**Mutations in a minibinder against a CRM domain-containing protein**

The target is a CRM domain-containing protein, and the sequence used here may be one domain of it. The structures and the effects on binding described below are all computed from models, and none has been tested by experiment.

Target sequence: MIQLSSKERAFLRKLAHNLEPIVRIGKDGIDENVLKSIAEVVKKRELIKVKILQNSSVEIDREMADEIARDTKSVFVDRIGKILIFFKPKTTKDAKITPEFNEFRKSRKNKR

Starting minibinder, the first baseline: SVDYQPFFVELYDRVVKEAKKQGLSKKEVKEIADIVADMLFELFLIQLQLDQLEEEEEEEEENQ

Predicted complex (target, then binder):
Amino acid sequence: MIQLSSKERAFLRKLAHNLEPIVRIGKDGIDENVLKSIAEVVKKRELIKVKILQNSSVEIDREMADEIARDTKSVFVDRIGKILIFFKPKTTKDAKITPEFNEFRKSRKNKR
Amino acid sequence: SVDYQPFFVELYDRVVKEAKKQGLSKKEVKEIADIVADMLFELFLIQLQLDQLEEEEEEEEENQ
Repeated sequence: MIQLSSKERAFLRKLAHNLEPIVRIGKDGIDENVLKSIAEVVKKRELIKVKILQNSSVEIDREMADEIARDTKSVFVDRIGKILIFFKPKTTKDAKITPEFNEFRKSRKNKR
Repeated sequence: SVDYQPFFVELYDRVVKEAKKQGLSKKEVKEIADIVADMLFELFLIQLQLDQLEEEEEEEEENQ
């Protein structure tokens, strides 16, 4: 239900471009261990890629990606082929991506 | 929109400091910090909803 705007998705997708996938979904699909891994890494790294491996028969549509986001307390950004992108704002002083995202949101008010 | 990030960081920091001042264990402080972080994430989701509603109102006004 709650979604990023198209401009917000594009901004985060751009930041994710050079990231490597750090969570992988294999033939066992999405279980509690995969969800726990996503939650832990997205909390630490703010923006992550999750790769659906070739040996996986799992089909992940938009509704399932949103459910994964809810279960991991993150927001679904986009899907690019077998790659899912998730974002979680970080509230500690060492946040790297969250301040850039908030600056982007703030700049949307400034007309050019 | 207002950038709430500095307020969220400050609130998180104050809760952690207070929990330590009250003598809570490292485990207890982490549990409270995680609860606060979860609450701050919910506020972020509300901000996204409010921005979407504001954008819809602007679009309706342009279409009369």

Round 1. Three mutations are made together: D13Y in helix 1 of the binder, and F44I and D51L in helix 2. In the baseline, binder Asp13 makes only slight contact with target Lys93. Binder Phe44 rests against target Phe87, Pro89 and Phe101, while binder Asp51 forms a salt bridge with target Arg105, though it also lies near the like-charged Glu8 of the target. The combination brings a large predicted loss, and the baseline stays as it is. The model gives no dependable placement for the variant, so its new contacts cannot be read. D51L removes a charge that pairs with Arg105 and F44I removes an aromatic ring, but the round cannot say which mutation does the damage.

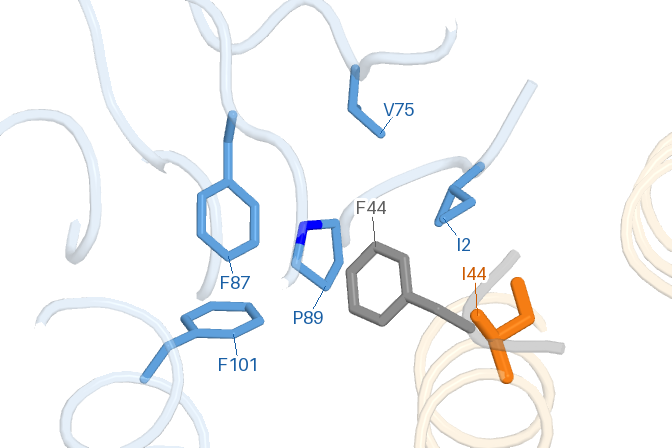
Close-up of F44I, with the old side chain in gray, the new one in orange and target residues Ile2, Val75, Phe87, Pro89 and Phe101 in blue. Dashes in these pictures mark polar contacts in a single prediction; the text goes by what most predictions agree on, which may be fewer bonds.

Round 2. The single mutation F41E falls in helix 2 of the binder. Phe41 lies over a mixed patch of the target, touching Lys73, Ser74, Val75, Lys88 and Pro89. The change is strongly disfavored by the calculation, and Phe41 is kept. No reliable pose emerges for the variant. Glutamate could in principle pair with the nearby lysines, but it would also set a charge against nonpolar Val75 and Pro89, and that cost probably dominates.

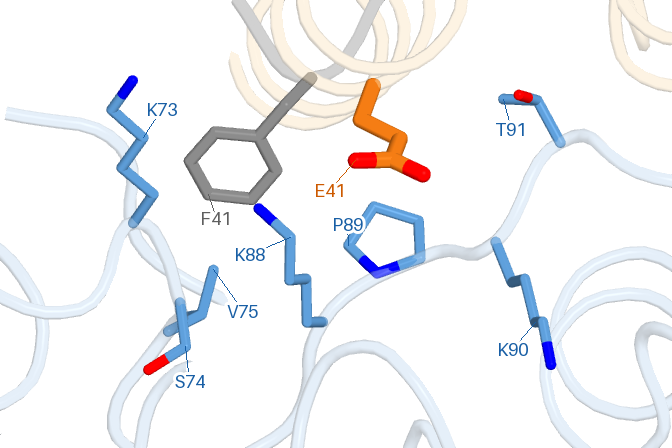
Close-up of F41E beside target residues Lys73, Ser74, Val75, Lys88, Pro89, Lys90 and Thr91.

Round 3. This round joins D3S, in the loop at the start of the binder, with F44K and Q49V in helix 2. Asp3 has only a marginal contact with target Asn102. Phe44 sits against target Phe87, Pro89 and Phe101, and Gln49 lies on target Ile2. A large predicted loss follows, and none of the three mutations is carried forward. The interface cannot be modeled with confidence, so the new contacts are unknown. Lysine at position 44 would bring a positive charge to a largely nonpolar part of the target, which may contribute, but the three effects are not separated.

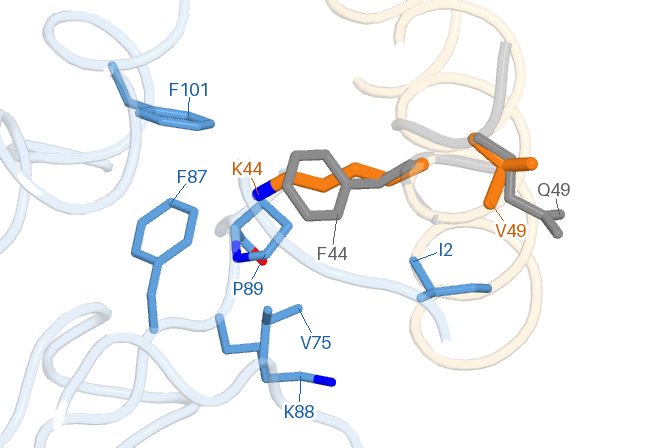
Close-up of F44K and Q49V, with the variant laid onto the earlier design's pose, beside target residues Ile2, Val75, Phe87, Lys88, Pro89 and Phe101.

Round 4. Q5W in helix 1 is combined with F41D and L48N in helix 2. Gln5 hydrogen-bonds to the backbone of target Lys90 and to target Asn102. Phe41 covers the patch from Lys73 to Val75 together with Lys88 and Pro89, and Leu48 touches target Ile2 and Leu4. The set is predicted to be very harmful, and the baseline is unchanged. Once more the model offers no trustworthy arrangement. F41D, like F41E, places a negative charge near Val75 and Pro89, so it is a plausible contributor, but the result says nothing firm about tryptophan at position 5 or asparagine at position 48.

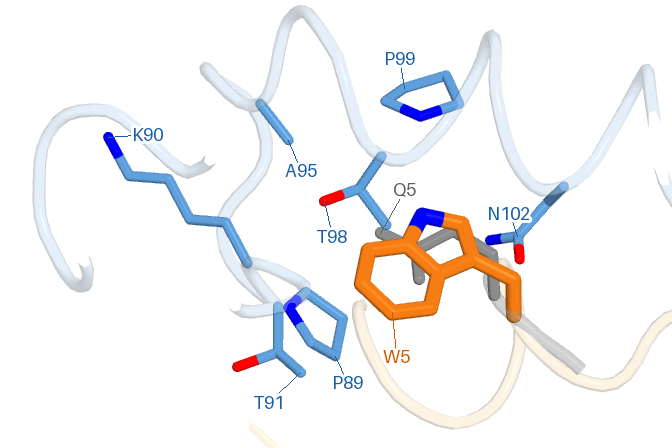
Close-up of Q5W, with the variant laid onto the earlier design's pose, beside target residues Pro89, Lys90, Thr91, Ala95, Thr98, Pro99 and Asn102.

Round 5. Q5Y is made alone in helix 1. The glutamine it replaces hydrogen-bonds to the backbone of target Lys90 and to target Asn102. The calculation favors the mutation with a plain predicted gain, and Tyr5 enters the baseline. Tyr5 keeps the hydrogen bond to the Lys90 backbone and now lies against target Thr91, Thr98, Pro99 and Asn102. Binder Asp3 also picks up a hydrogen bond to Asn102, a salt bridge with Arg105 and contact with Lys106, while Phe44 loses Phe87 and Leu48 loses Ile2 and Leu4. The likely advantage of tyrosine is that its ring covers more of the target while its hydroxyl keeps some polar character.

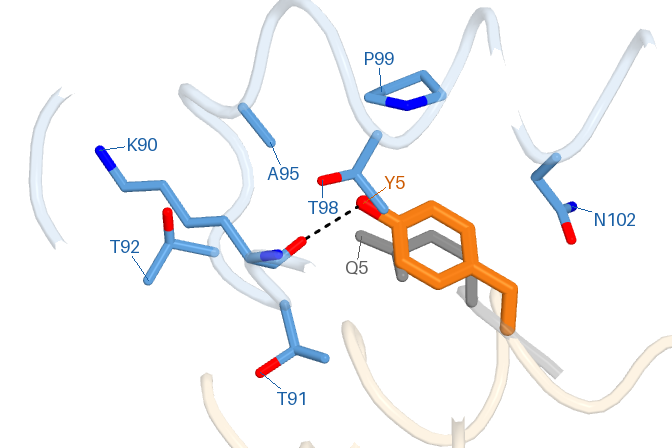
Close-up of Q5Y beside target residues Lys90, Thr91, Thr92, Ala95, Thr98, Pro99 and Asn102.

Round 6. F41A returns to position 41 in helix 2, where Phe41 still touches target Lys73, Ser74, Val75, Lys88 and Pro89. A further predicted gain results, and Ala41 joins the baseline. Alanine itself keeps only the contact with Pro89. Around it, binder Phe44 gains contact with target Asn102 and Leu45 with Pro89, whereas Asp38 no longer lies against Lys73. The smaller side chain may leave its neighbors room to settle, and unlike glutamate it brings no charge to the patch.

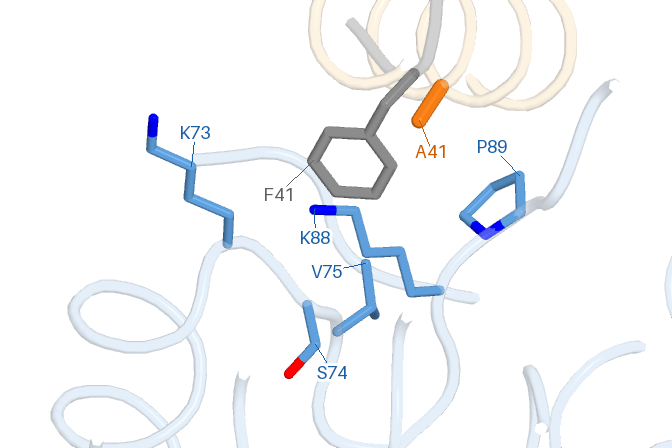
Close-up of F41A beside target residues Lys73, Ser74, Val75, Lys88 and Pro89.

Round 7. Three helix 2 mutations arrive together: F44Y, Q47N and Q52N. Phe44 now touches target Pro89, Thr98, Phe101 and Asn102. Gln47 lies on target Arg105, and Gln52 contacts target Ser5 and hydrogen-bonds to target Glu8. As a set they are predicted to be helpful, and all three are carried forward. Tyr44 keeps Pro89, Phe101 and Asn102, loses Thr98, and adds hydrogen bonds to Asn102 and Arg105. Asn47 has little contact left with Arg105, while Asn52 retains the hydrogen bond to Glu8. Elsewhere, Ser1 gains a hydrogen bond to Lys109 and Leu48 gains Leu4 and Glu8, but the salt bridges from Asp3 to Arg105 and from Glu58 to Arg112 disappear, as does the contact of Asp51 with Lys109. The new hydroxyl at position 44 is a reasonable source of the gain, though the round does not isolate it.

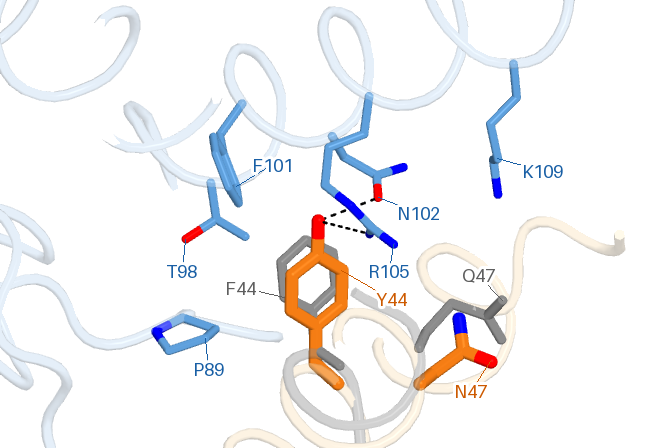
Close-up of F44Y and Q47N beside target residues Pro89, Thr98, Phe101, Asn102, Arg105 and Lys109.

Round 8. E42Q swaps a charged residue of helix 2 for a neutral one of similar size. Glu42 has no lasting contact with the target. The prediction is essentially unchanged, so the baseline keeps glutamate. Gln42 does form a hydrogen bond to the backbone of target Lys73, and elsewhere Gln49 hydrogen-bonds to the backbone of Met1 and Asp51 touches Lys109. The contacts do not show why these additions bring no predicted benefit.

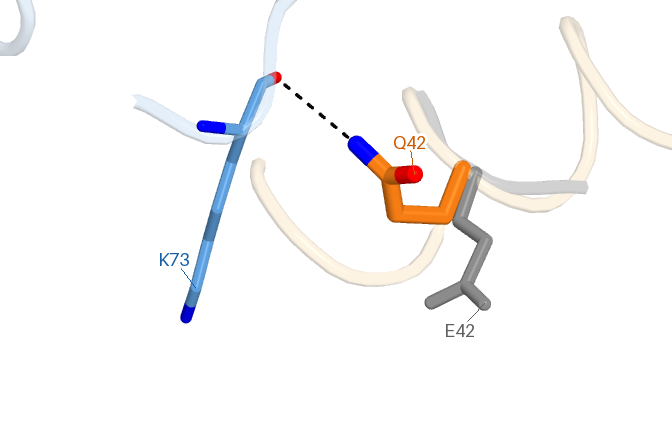
Close-up of E42Q beside target residue Lys73.

Round 9. E57A removes a charged side chain further along helix 2. In the baseline, Glu57 does not reach the target in any consistent way. The mutation is predicted to be neutral, and the baseline stands. Ala57 makes no lasting contact either, which fits a position outside the working interface.

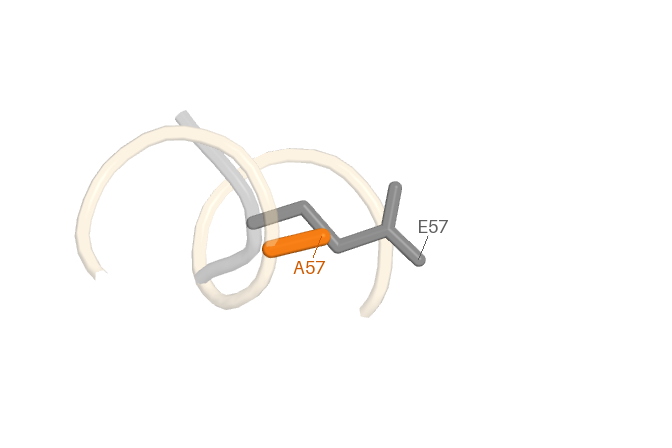
Close-up of E57A, where no target residue is close enough to be drawn.

Round 10. D3S in the first loop is joined by D38W and L48I in helix 2. Asp3 hydrogen-bonds to target Asn102 and both touches and forms a salt bridge with Lys106. Asp38 bridges to target Lys73 and Lys88, and Leu48 contacts target Leu4, Glu8, Phe101 and Arg105. The calculation puts the trio far below the baseline, which is retained. Ser3 keeps its hydrogen bond and the contact with Lys106 but not the salt bridge. Trp38 rests on Lys73 with both salt bridges gone, and Ile48 keeps only Phe101 and Arg105. Two further hydrogen bonds vanish, from Ser1 to Lys109 and from Tyr44 to Arg105. Losing negative charge opposite several lysines probably hurts, but the share of each mutation is unknown.

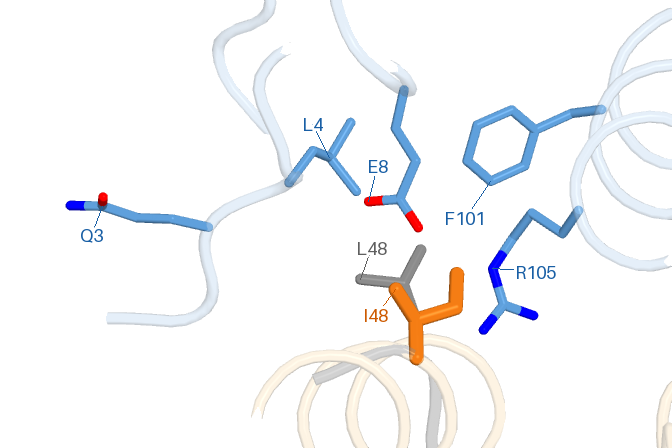
Close-up of L48I beside target residues Gln3, Leu4, Glu8, Phe101 and Arg105.

Round 11. I46F enlarges a nonpolar residue in helix 2. Ile46 has only a faint contact with target Ile2. The outcome is level with the baseline, which keeps isoleucine. Phe46 reaches Ile2 no better, and the hydrogen bond from Ser1 to Lys109 is lost. Extra size seems to bring little here because it wins no new contact.

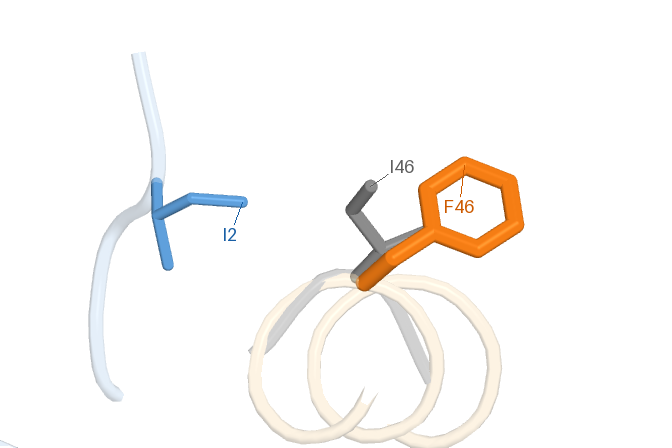
Close-up of I46F beside target residue Ile2.

Round 12. D3K reverses the charge at position 3 in the first loop. Asp3 hydrogen-bonds to target Asn102 and pairs with target Lys106. A plain predicted loss follows, and Asp3 stays. Lys3 has no stable contact with the target. Neighboring Val2 partly fills in, with a backbone hydrogen bond to Asn102 and contacts with Arg105 and Lys106, but Ser1 loses Lys109. Repulsion between the new lysine and the positive charges of the target is the likely cause.

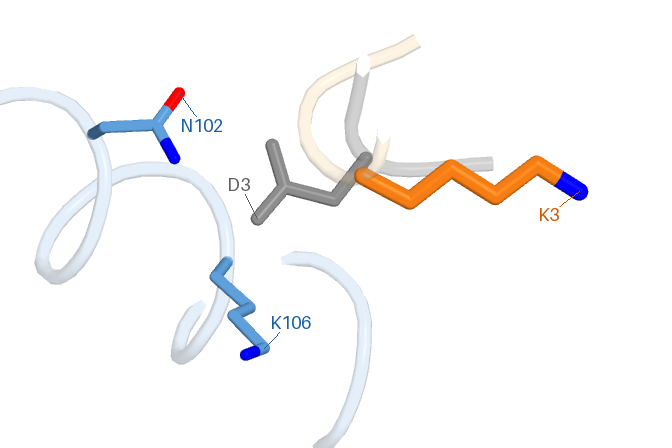
Close-up of D3K beside target residues Asn102 and Lys106.

Round 13. Y44D tests position 44 of helix 2 by itself. Tyr44 lies against target Pro89, Phe101 and Asn102 and hydrogen-bonds to Asn102 and Arg105. The mutation is predicted to be severely harmful, and Tyr44 is kept. Asp44 still touches Pro89, hydrogen-bonds to Asn102 and even gains a salt bridge with Arg105, but contact with Phe101 is gone, as is the hydrogen bond from Asp3 to Asn102. Asp51 gains contact with Lys109, and binder Lys17 no longer sits near the like-charged Lys93. The new salt bridge apparently does not repay the loss of the aromatic ring.

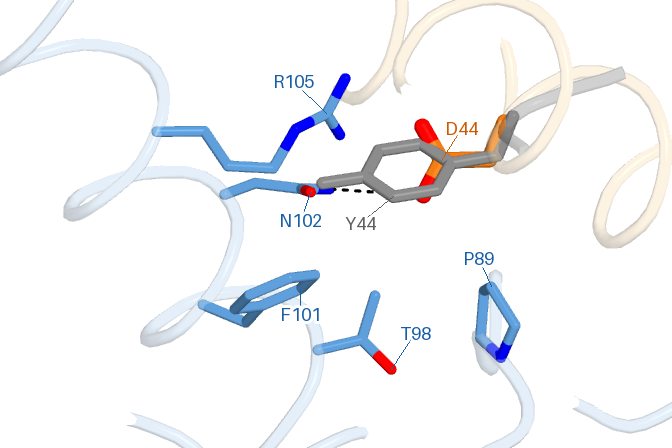
Close-up of Y44D beside target residues Pro89, Thr98, Phe101, Asn102 and Arg105.

Round 14. L48Y changes a nonpolar residue of helix 2 that touches target Leu4, Glu8, Phe101 and Arg105. It is disfavored by the calculation, and leucine remains in the baseline. Tyr48 contacts Ile2, Glu8 and Arg105 and adds a hydrogen bond to Glu8, but gives up Leu4 and Phe101. Farther away, the salt bridges from Asp34 to Lys43 and from Asp38 to Lys73 are lost, and Asp3 comes near the like-charged Glu103, though the closeness of Lys17 to Lys93 is relieved. The bulkier, more polar side chain probably suits this nonpolar contact less well than leucine.

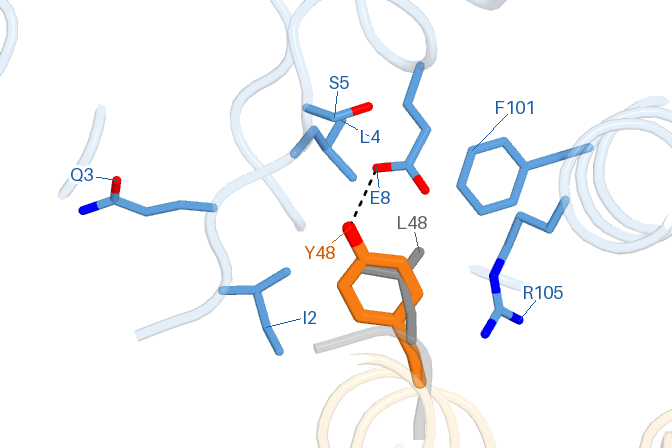
Close-up of L48Y beside target residues Ile2, Gln3, Leu4, Ser5, Glu8, Phe101 and Arg105.

Round 15. D13Q neutralizes a charge in helix 1. Asp13 touches target Lys93 and forms a salt bridge with it. No real change is predicted, and the baseline keeps aspartate. Gln13 still lies on Lys93 without the salt bridge. Val9 loses its contact with Lys93, and Lys17 moves out of its unfavorable closeness to the same residue. These shifts may roughly cancel.

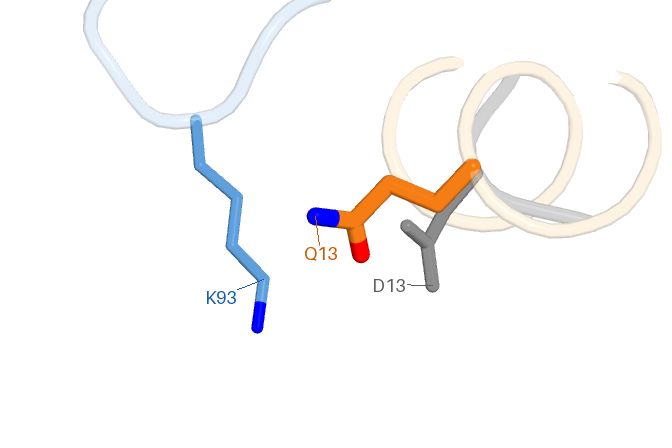
Close-up of D13Q beside target residue Lys93.

Round 16. V9H replaces a small nonpolar residue of helix 1 that touches target Thr91 and Lys93. A predicted loss results, so valine is retained. His9 contacts Thr92 and Lys93 but not Thr91. Asp13 loses its contact with Lys93, while Lys17 again moves away from that lysine. Histidine is more polar than valine and can carry a positive charge, which is a poor match for Lys93.

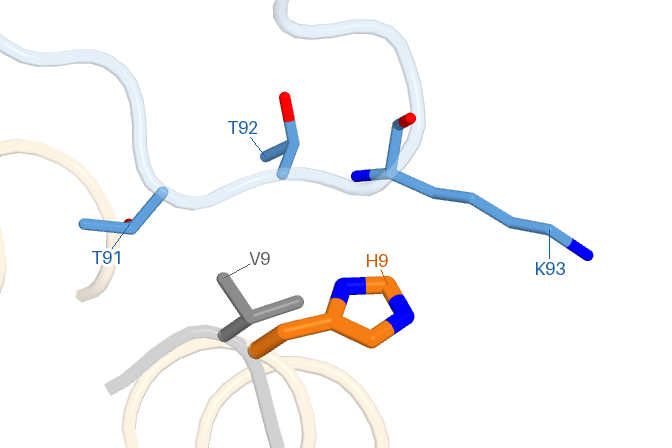
Close-up of V9H beside target residues Thr91, Thr92 and Lys93.

The best design overall is therefore the baseline set in round 7, carrying Q5Y, F41A, F44Y, Q47N and Q52N. It is predicted to bind far better than the starting design.

Final design: SVDYYPFFVELYDRVVKEAKKQGLSKKEVKEIADIVADMLAELYLINLQLDNLEEEEEEEEENQ

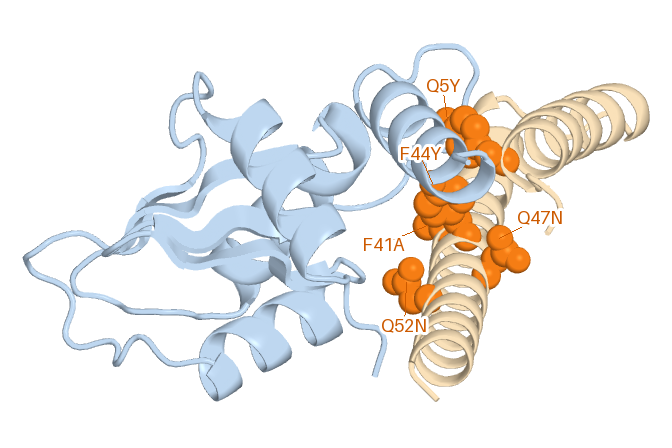
The whole final complex, with the target in pale blue, the binder in pale orange and the side chains that differ from the start as orange spheres.

What this target wants from a binder, as far as the predictions go, is aromatic and nonpolar contact at a few central positions, framed by negative charge. Position 5 favors tyrosine over glutamine, combining contact with Thr91, Thr98 and Pro99 and a hydrogen bond to the Lys90 backbone. Position 44 favors an aromatic residue against Pro89 and Phe101. Aspartate alone is very costly there, while the benefit of tyrosine over phenylalanine was seen only alongside two other mutations. Position 41 favors a small, uncharged side chain: alanine improves on phenylalanine, and glutamate is strongly disfavored. Position 48 favors leucine over tyrosine, and position 9 favors valine over histidine.

Around this center the target presents many lysines and arginines. Aspartate at position 3 suits Lys106 and Asn102, and lysine there is predicted to be harmful. Aspartates at 38 and 51 also pair with basic target residues, but their replacements were tried only in combinations, so their worth is less certain. Not every charge matters equally, since position 13 tolerates glutamine. Positions 42, 46 and 57 appear indifferent to the changes tried. The predictions therefore advise against placing charge at positions 41 and 44, even where a salt bridge looks possible, and against adding positive charge beside the target's basic residues.